The target is a helix-turn-helix domain-containing protein from Vibrio.

Target sequence: MDNVNMSIGEVLKERRIELVIKQEDLAEQMDVTVQTVSKWERGITEPKATQVAKLAKALKLTEREICQGEKDQITQLDPFEFMKLVGPCMKRISETEVIMTMYEYVDDKQGFINSLAEQSNRPLFTSKERDKSQARNMLALYENGSISFNNEQEEQRCLEVWKRTLSE

Starting minibinder sequence: EIVSKSYLERLEKLAKYLVELAERRGEPEMTITVYIGSLNLIKKLIKKADKSPNGKEIEVDKPAMKTIMFIHYEGLNN

Predicted structure:
Amino acid sequence: MDNVNMSIGEVLKERRIELVIKQEDLAEQMDVTVQTVSKWERGITEPKATQVAKLAKALKLTEREICQGEKDQITQLDPFEFMKLVGPCMKRISETEVIMTMYEYVDDKQGFINSLAEQSNRPLFTSKERDKSQARNMLALYENGSISFNNEQEEQRCLEVWKRTLSE
Amino acid sequence: EIVSKSYLERLEKLAKYLVELAERRGEPEMTITVYIGSLNLIKKLIKKADKSPNGKEIEVDKPAMKTIMFIHYEGLNN
Repeated sequence: MDNVNMSIGEVLKERRIELVIKQEDLAEQMDVTVQTVSKWERGITEPKATQVAKLAKALKLTEREICQGEKDQITQLDPFEFMKLVGPCMKRISETEVIMTMYEYVDDKQGFINSLAEQSNRPLFTSKERDKSQARNMLALYENGSISFNNEQEEQRCLEVWKRTLSE
Repeated sequence: EIVSKSYLERLEKLAKYLVELAERRGEPEMTITVYIGSLNLIKKLIKKADKSPNGKEIEVDKPAMKTIMFIHYEGLNN
């Protein structure tokens, strides 16, 4: 039961990094040593109740998120944004390293394997949904004058692709 | 939101690189055209920033901000 969610330390570390705050800076804000922050993040010690309130302010988290080791659903990474961050990383590391990372972090390994097999024929996130969102955004920028093209051929190329994508 | 001209200039270099790379690799047309549109947006934003009161920053709307952030992440991962 305990540690089914992210640990308190993992939540603190992840959020500090997202905010680009050094451990030293957080320690100063919390009026504690850097070692104390490091111990919290590694799960060696836990912050006291009064420190949790202070941490929530410093890291812009709710006390619930800290105490339960989970983020509110509103702060969860959007699946498409997640894919955009991960995809290029997977191109830069070996296939073996990708597989080892998946093995380490996936709890339902058989379900994952079954899902991958299905996606080889029917992807979980269709490119149509992603492409439609991007095409809509590009056309909005074009129509409000934010985008100008170098020449008519480039303009026709882009507009044809974006309009076709939306019509699908 | 407010975006600095210097940040946009760095993104312009990244967007130019992404267009060139995507064309060379034969990526899908949707990918290539989004990069082209994004590059042209960034170029225009730089020109607008030049004409701003301090010449160093500009306010952008949500569609432009989404595009800027998309290029930022693509550049980090390519």

All structures and effects on binding described here are computational predictions, not measurements.

## Variant 1: positions 25 and 36

Changing the binder's arginine 25 to glutamate and isoleucine 36 to histidine is predicted to reduce affinity, so the starting design remains the parent. Position 25 has no lasting contact with the target in either form. Ile36, on the binder's second helix, rests against the target's Glu154 and Cys158. Histidine adds a hydrogen bond to Glu154 but loses Cys158. The polar bond may be poor compensation for a nonpolar fit, although the two changes cannot be separated.

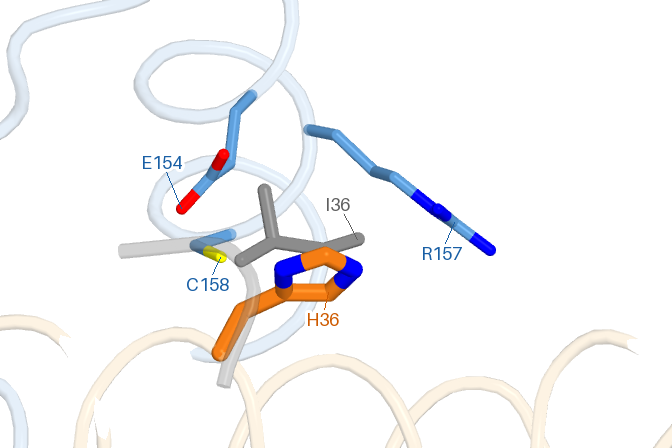
Isoleucine 36 to histidine, with the old side chain in gray, the new one in orange and the target's Glu154, Arg157 and Cys158 in blue. Dashes in these pictures mark polar contacts in a single prediction; some don't hold up in repeat predictions, and the text doesn't count them.

## Variant 2: positions 29 and 76

Glutamate 29 to aspartate, together with leucine 76 to alanine, is expected to leave binding about the same, and the parent stays. Glu29, on the second helix, forms a salt bridge with the target's Arg157. The shorter aspartate loses it and lies against the target's Val161, while position 76 stays out of the interface. This salt bridge appears dispensable.

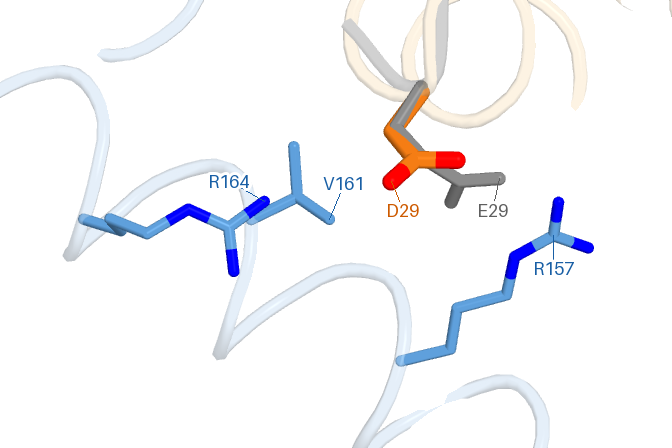
Glutamate 29 to aspartate, overlaid near the target's Arg157, Val161 and Arg164.

## Variant 3: positions 29 and 34

With glutamate 29 to glutamine and valine 34 to phenylalanine, the binder is predicted to be level with the parent, which is retained. Gln29 replaces the salt bridge to the target's Arg157 with a hydrogen bond. On the same helix, Phe34 keeps valine's contact with the target's Gln134 and also reaches Met138. The binder moves, however, and its Asn40 loses a hydrogen bond to the target's Glu154. Gains and losses may cancel.

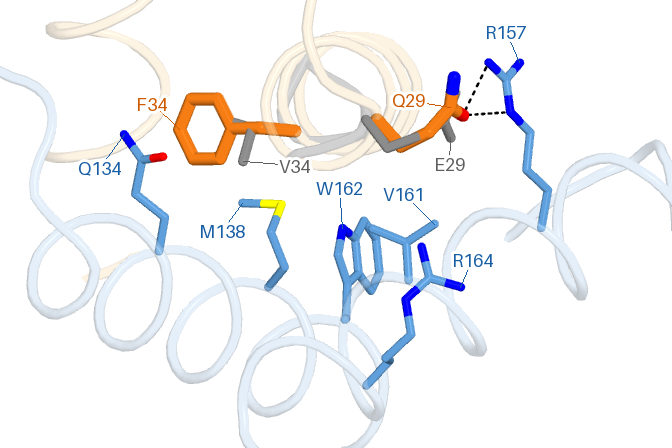
Valine 34 to phenylalanine and glutamate 29 to glutamine, overlaid near the target's Gln134, Met138, Arg157 and Val161.

## Variant 4: positions 30 and 66

The variant carrying methionine 30 to threonine and lysine 66 to arginine is classed as affinity-reducing in the prediction and is set aside. Met30, on the second helix, nestles among the target's Asp131, Gln134, Ala135, Val161, Trp162 and Thr165. Threonine retains only Asp131, and the binder is displaced. Arg66, on the third helix, turns a glancing contact with the target's Ser133 into a hydrogen bond. That gain probably cannot offset the space vacated by the long, flexible methionine.

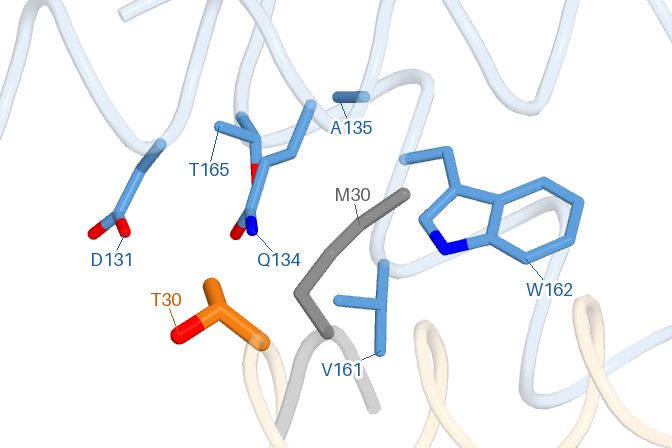
Methionine 30 to threonine, among the target's Asp131, Gln134, Ala135, Val161, Trp162 and Thr165.

## Variant 5: positions 36 and 41

Isoleucine 36 to valine and leucine 41 to isoleucine together are expected to weaken binding, so neither is kept. Val36 preserves the contacts with the target's Glu154 and Cys158. Leu41, further along the second helix, meets the target's Leu141 and Ser146, whereas isoleucine trades Ser146 for Ile147. On the third helix, the binder's Pro63 and Thr67 lose their hydrogen bonds to the target's Asn137. Even conservative changes in shape can apparently disturb a neighboring helix.

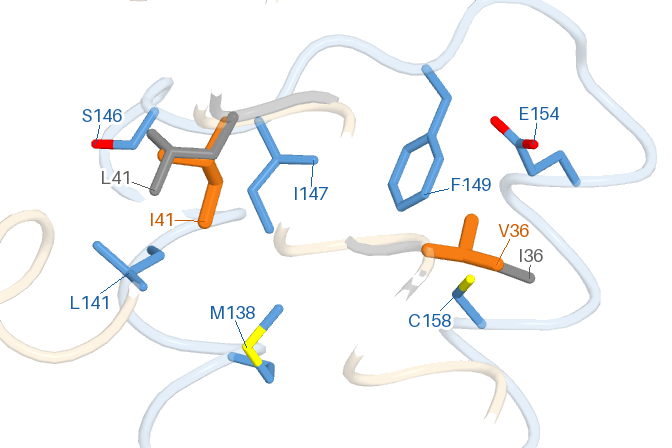
Leucine 41 to isoleucine and isoleucine 36 to valine, overlaid near the target's Leu141, Ser146, Ile147, Glu154 and Cys158.

## Variant 6: positions 61 and 75

Aspartate 61 to tryptophan, paired with glycine 75 to serine, brings no predicted advance on the parent, which stands. Asp61, in a binder loop, only grazes the target's Leu141 and Asn144. Tryptophan lies against both and against Ala140, while position 75 remains unengaged. The added contact does not translate into a benefit, perhaps because it is peripheral.

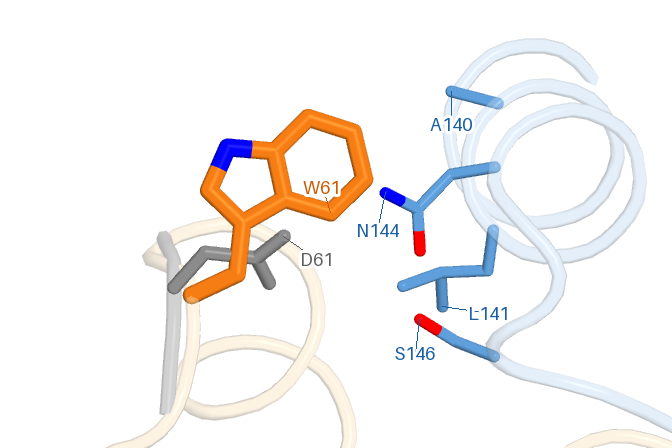
Aspartate 61 to tryptophan, overlaid beside the target's Ala140, Leu141 and Asn144.

## Variant 7: positions 23 and 41

Combining glutamate 23 to lysine with leucine 41 to valine is predicted to reduce affinity sharply, and the variant is dropped. In the parent, Glu23 on the first helix forms a salt bridge with the target's Arg157. Lysine would bring a like charge to that arginine, and valine would have less reach than leucine toward the target's Leu141 and Ser146. The variant has no reliable modelled placement, so both explanations are inferences from the parent.

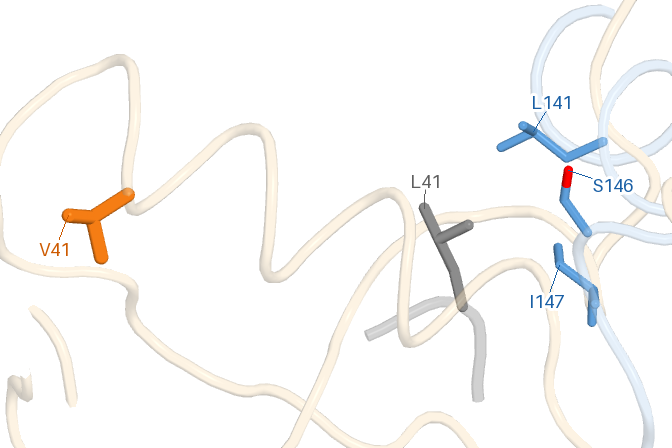
Leucine 41 to valine, laid onto the parent's pose beside the target's Leu141, Ser146 and Ile147.

## Variant 8: positions 23 and 73

Glutamate 23 to leucine with tyrosine 73 to arginine is expected to weaken binding greatly, leaving the parent in place. Again the binder cannot be positioned with confidence. Leucine cannot form a salt bridge with the target's Arg157, and Tyr73 has no persistent target contact to lose. Suspicion therefore falls on position 23, though an effect of Arg73 on the binder's own fold is possible.

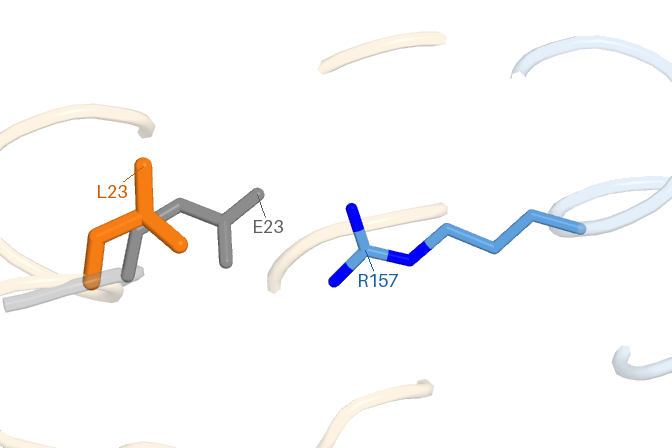
Glutamate 23 to leucine, laid onto the parent's pose beside the target's Arg157.

## Variant 9: positions 41 and 78

With leucine 41 to tryptophan and asparagine 78 to valine, the binder falls far behind the parent in predicted affinity and is discarded. Position 78, the binder's last residue, stays clear of the target. Trp41 still meets the target's Leu141 and Ser146, but the binder's Pro63 loses Asn137 and Leu141, and its Thr67 loses Met138. The bulky ring plausibly wedges the third helix away from the target.

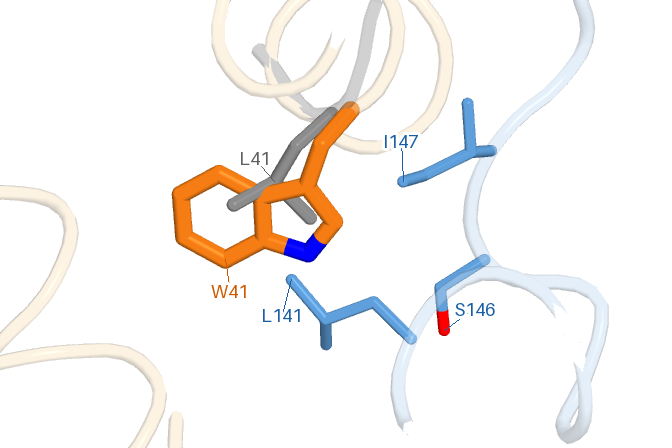
Leucine 41 to tryptophan, overlaid near the target's Leu141, Ser146 and Ile147.

## Variant 10: positions 41 and 64

Leucine 41 to glutamate and alanine 64 to methionine are jointly classed as strongly affinity-reducing in the prediction, and the parent is kept. No dependable complex emerges. In the parent, Leu41 rests on the target's Leu141, and Ala64 on the third helix just brushes it. A carboxylate would be costly to bury against that nonpolar side chain, although crowding by methionine may also contribute.

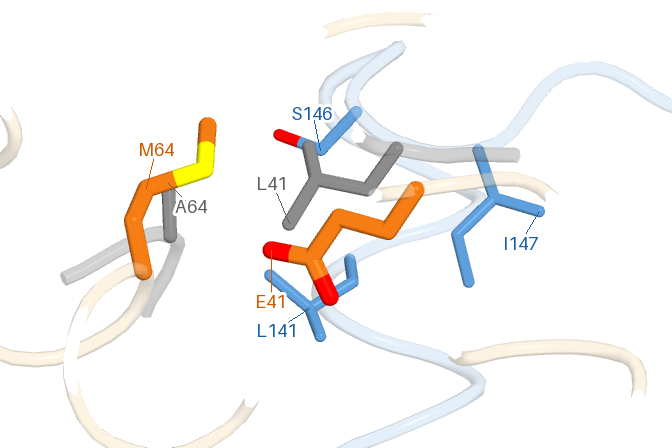
Leucine 41 to glutamate and alanine 64 to methionine, near the target's Leu141, Ser146 and Ile147.

## Variant 11: positions 34 and 70

Valine 34 to tyrosine with phenylalanine 70 to valine is expected to strengthen binding, and this variant becomes the parent. Tyr34 extends from the target's Gln134 to Met138, whose flexible, sulfur-containing side chain suits an aromatic partner. Val70, on the third helix, gives up phenylalanine's faint contact with Gln134. Phe34 reached the same residues in variant 3 without a net gain, so the ring alone is an incomplete explanation. The hydroxyl, the room freed at position 70 or the retained Glu29 could matter.

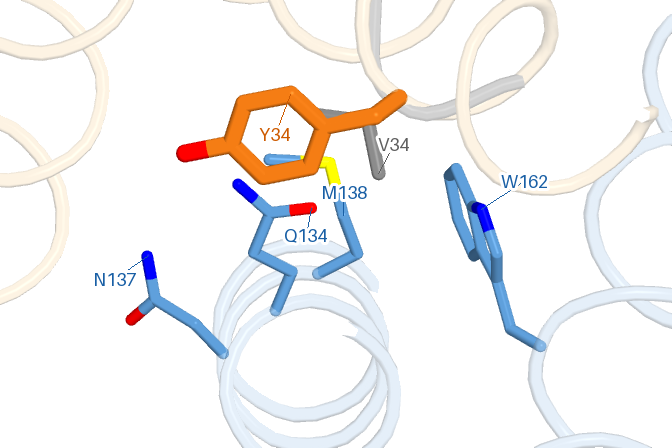
Valine 34 to tyrosine, overlaid near the target's Gln134, Asn137, Met138 and Trp162.

## Variant 12: positions 1 and 40

Glutamate 1 to serine and asparagine 40 to glutamine leave the binder on a par with the new parent in predicted affinity, and are not adopted. Position 1 makes no regular target contact. Asn40 lies against the target's Phe149 and hydrogen-bonds to Glu154, while the longer glutamine keeps only Phe149. The binder resettles, and its Lys44 gains a hydrogen bond to the target's Ser148, possibly compensating.

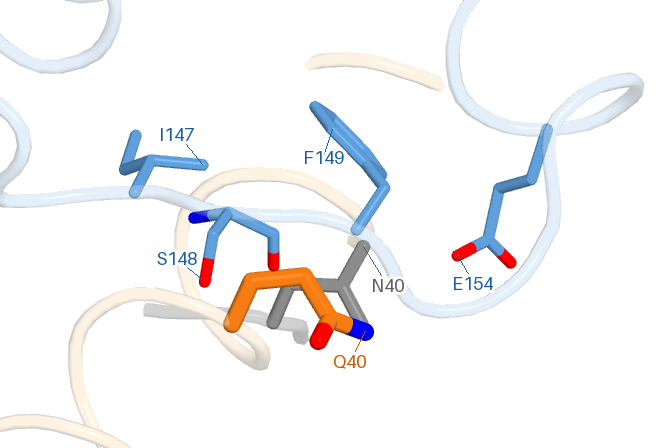
Asparagine 40 to glutamine, near the target's Ser148, Phe149 and Glu154.

## Variant 13: positions 64 and 72

Alanine 64 to leucine with histidine 72 to lysine is classed as affinity-neutral in the prediction, so the parent continues. Leu64 makes fuller contact with the target's Leu141. Lys72, unlike histidine, engages the target, lying against Phe80 and forming a salt bridge with Glu81. As the binder repositions, its Pro63 loses Asn137 and Leu141, and its Thr67 loses Met138. The third helix seems to exchange one set of contacts for another.

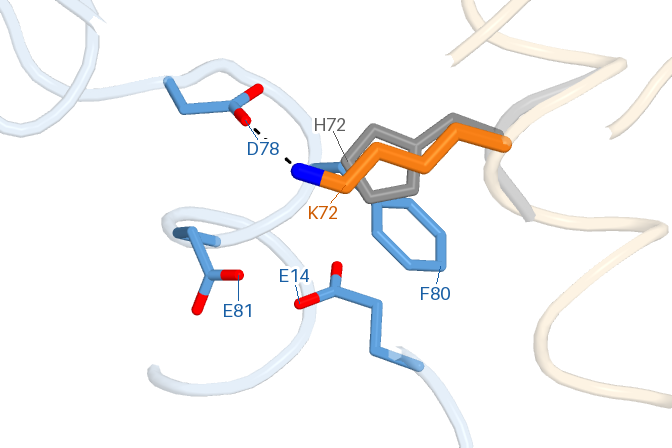
Histidine 72 to lysine, overlaid near the target's Phe80 and Glu81.

## Variant 14: positions 33 and 38

Threonine 33 to serine and serine 38 to alanine, both on the second helix, are expected to make little difference and are not carried forward. Ser33 loses threonine's contact with the target's Arg157 but keeps Cys158, Val161 and the hydrogen bond to Trp162. Ala38, like serine, only skims the target's Met138. The preserved hydroxyl at position 33 may explain the tolerance, though polar contacts also rearrange elsewhere.

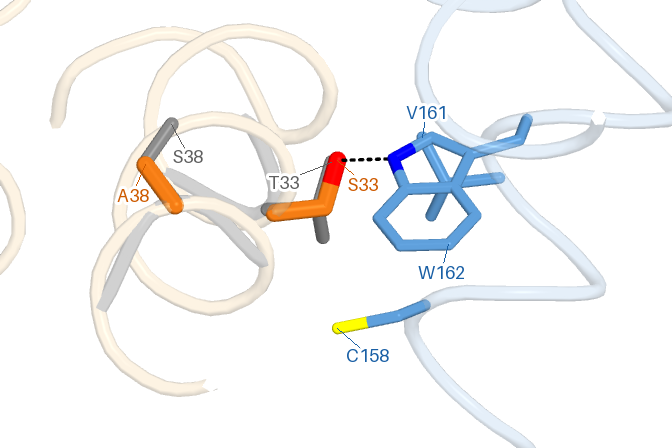
Threonine 33 to serine and serine 38 to alanine, overlaid with the target's Cys158, Val161 and Trp162.

## Variant 15: positions 63 and 72

With proline 63 to asparagine and histidine 72 to methionine, the binder roughly matches the parent in predicted affinity and does not replace it. Asn63 keeps proline's contact with the target's Leu141 but lacks its backbone hydrogen bond to Asn137. Met72 gains nonpolar contacts with the target's Phe80 and Met83. Either these effects balance or both are minor.

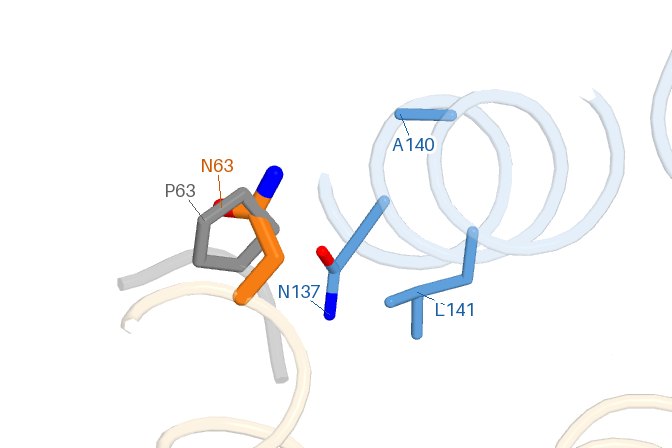
Proline 63 to asparagine, beside the target's Asn137, Ala140 and Leu141.

## Variant 16: positions 23 and 37

Glutamate 23 to aspartate with glycine 37 to valine is predicted to be strongly affinity-reducing, and the parent is unchanged. Asp23 retains the salt bridge to the target's Arg157. Gly37, in the middle of the second helix, lightly touches the target's Met138, Ile147 and Trp162, and valine presses against these and Phe149. The binder is dislodged, losing contacts from Thr33 to Arg157, Tyr34 to Gln134 and Leu41 to Ser146. Glycine probably allows a close approach that valine obstructs, though the shorter acid may share responsibility.

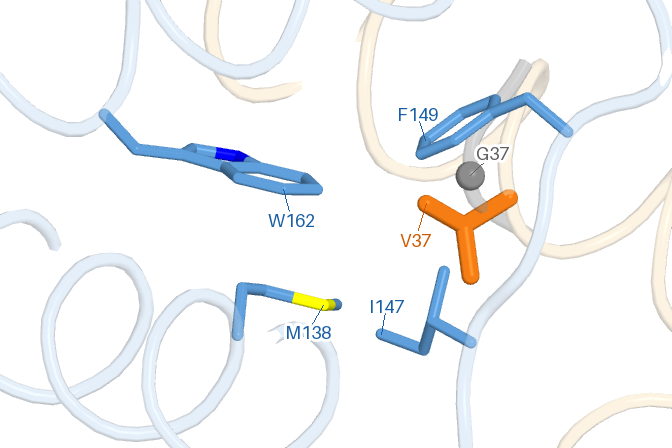
Glycine 37 to valine, against the target's Met138, Ile147, Phe149 and Trp162.

## Variant 17: positions 30 and 63

Methionine 30 to leucine with proline 63 to isoleucine is expected to weaken binding and is set aside. Of methionine's partners on the target, leucine keeps only Asp131 and Val161. Ile63 touches the target's Asn137 and Leu141 without the backbone hydrogen bond, and in the altered pose the binder's Thr67 loses its bond to Asn137 too. Since variant 15 tolerates replacing the proline, the likelier cause is branched leucine failing to reach where methionine does.

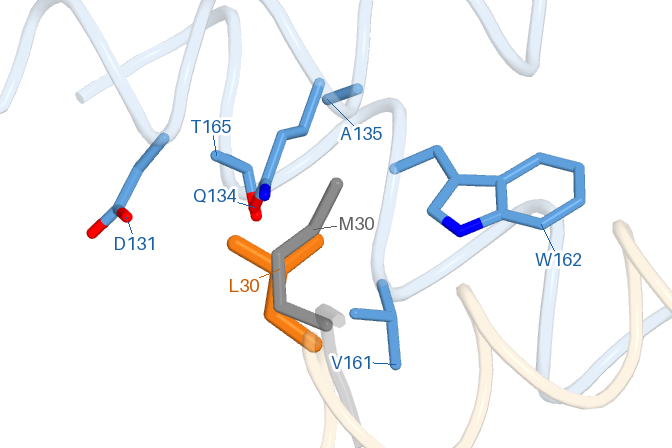
Methionine 30 to leucine, among the target's Asp131, Gln134, Ala135, Val161, Trp162 and Thr165.

## Variant 18: positions 67 and 72

Threonine 67 to valine with histidine 72 to glutamate is a predicted improvement on the parent, and both changes are kept. Valine resembles threonine in shape, with a methyl group replacing the hydroxyl. It gives up the hydrogen bond to the target's Asn137 and keeps the contact with Met138, which may prefer a fully nonpolar neighbor. Glu72, like histidine, has no sustained target contact. The contacts do not clearly explain the gain, and neither change can be credited alone.

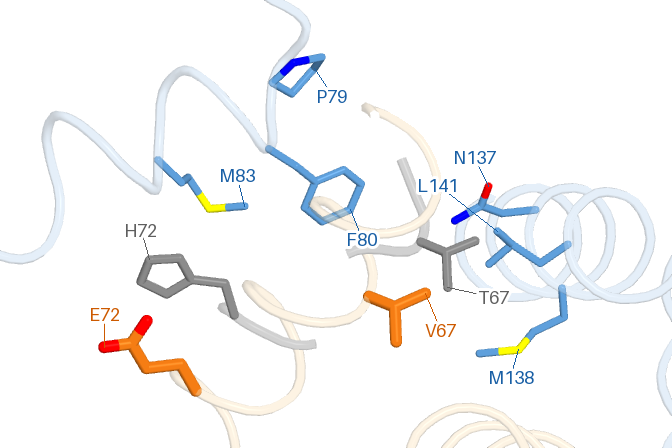
Threonine 67 to valine and histidine 72 to glutamate, near the target's Phe80, Met83, Asn137 and Met138.

## The resulting design and its target

Variant 18 is the best design overall, with a confidently modelled interface and better predicted binding than the start. It carries valine 34 to tyrosine, threonine 67 to valine, phenylalanine 70 to valine and histidine 72 to glutamate.

Final sequence: EIVSKSYLERLEKLAKYLVELAERRGEPEMTITYYIGSLNLIKKLIKKADKSPNGKEIEVDKPAMKVIMVIEYEGLNN

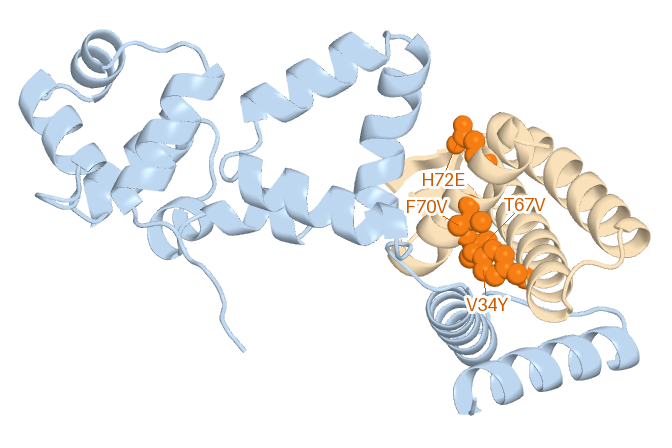
The final complex, with the target in pale blue, the binder in pale orange and the side chains that differ from the start as orange spheres.

Although every change was tested in a pair, the predictions favor a consistent arrangement, centered on a closely fitting second helix. Position 30 suits a long, unbranched methionine reaching toward the target's Ala135 and Trp162. Position 33 suits a small hydroxyl side chain bonding to Trp162, position 36 isoleucine against Cys158, and position 37 glycine. At position 41, beside the target's Ser146 and Ile147, leucine is favored over every alternative tried. On the first helix, Glu23 is best kept opposite the target's Arg157, whereas the charge at position 29 appears optional.

The favored design also covers the target's Met138 with Tyr34 and Val67, and rests Met69 and Val70 against the target's Phe80. The predictions argue against shortening or branching the side chain at position 30, adding bulk at 37, changing size, shape or charge at 41, and removing the acid at 23. Extra peripheral contacts at positions 61 and 72 bring no evident predicted gain, so the fit of the central helix should take priority.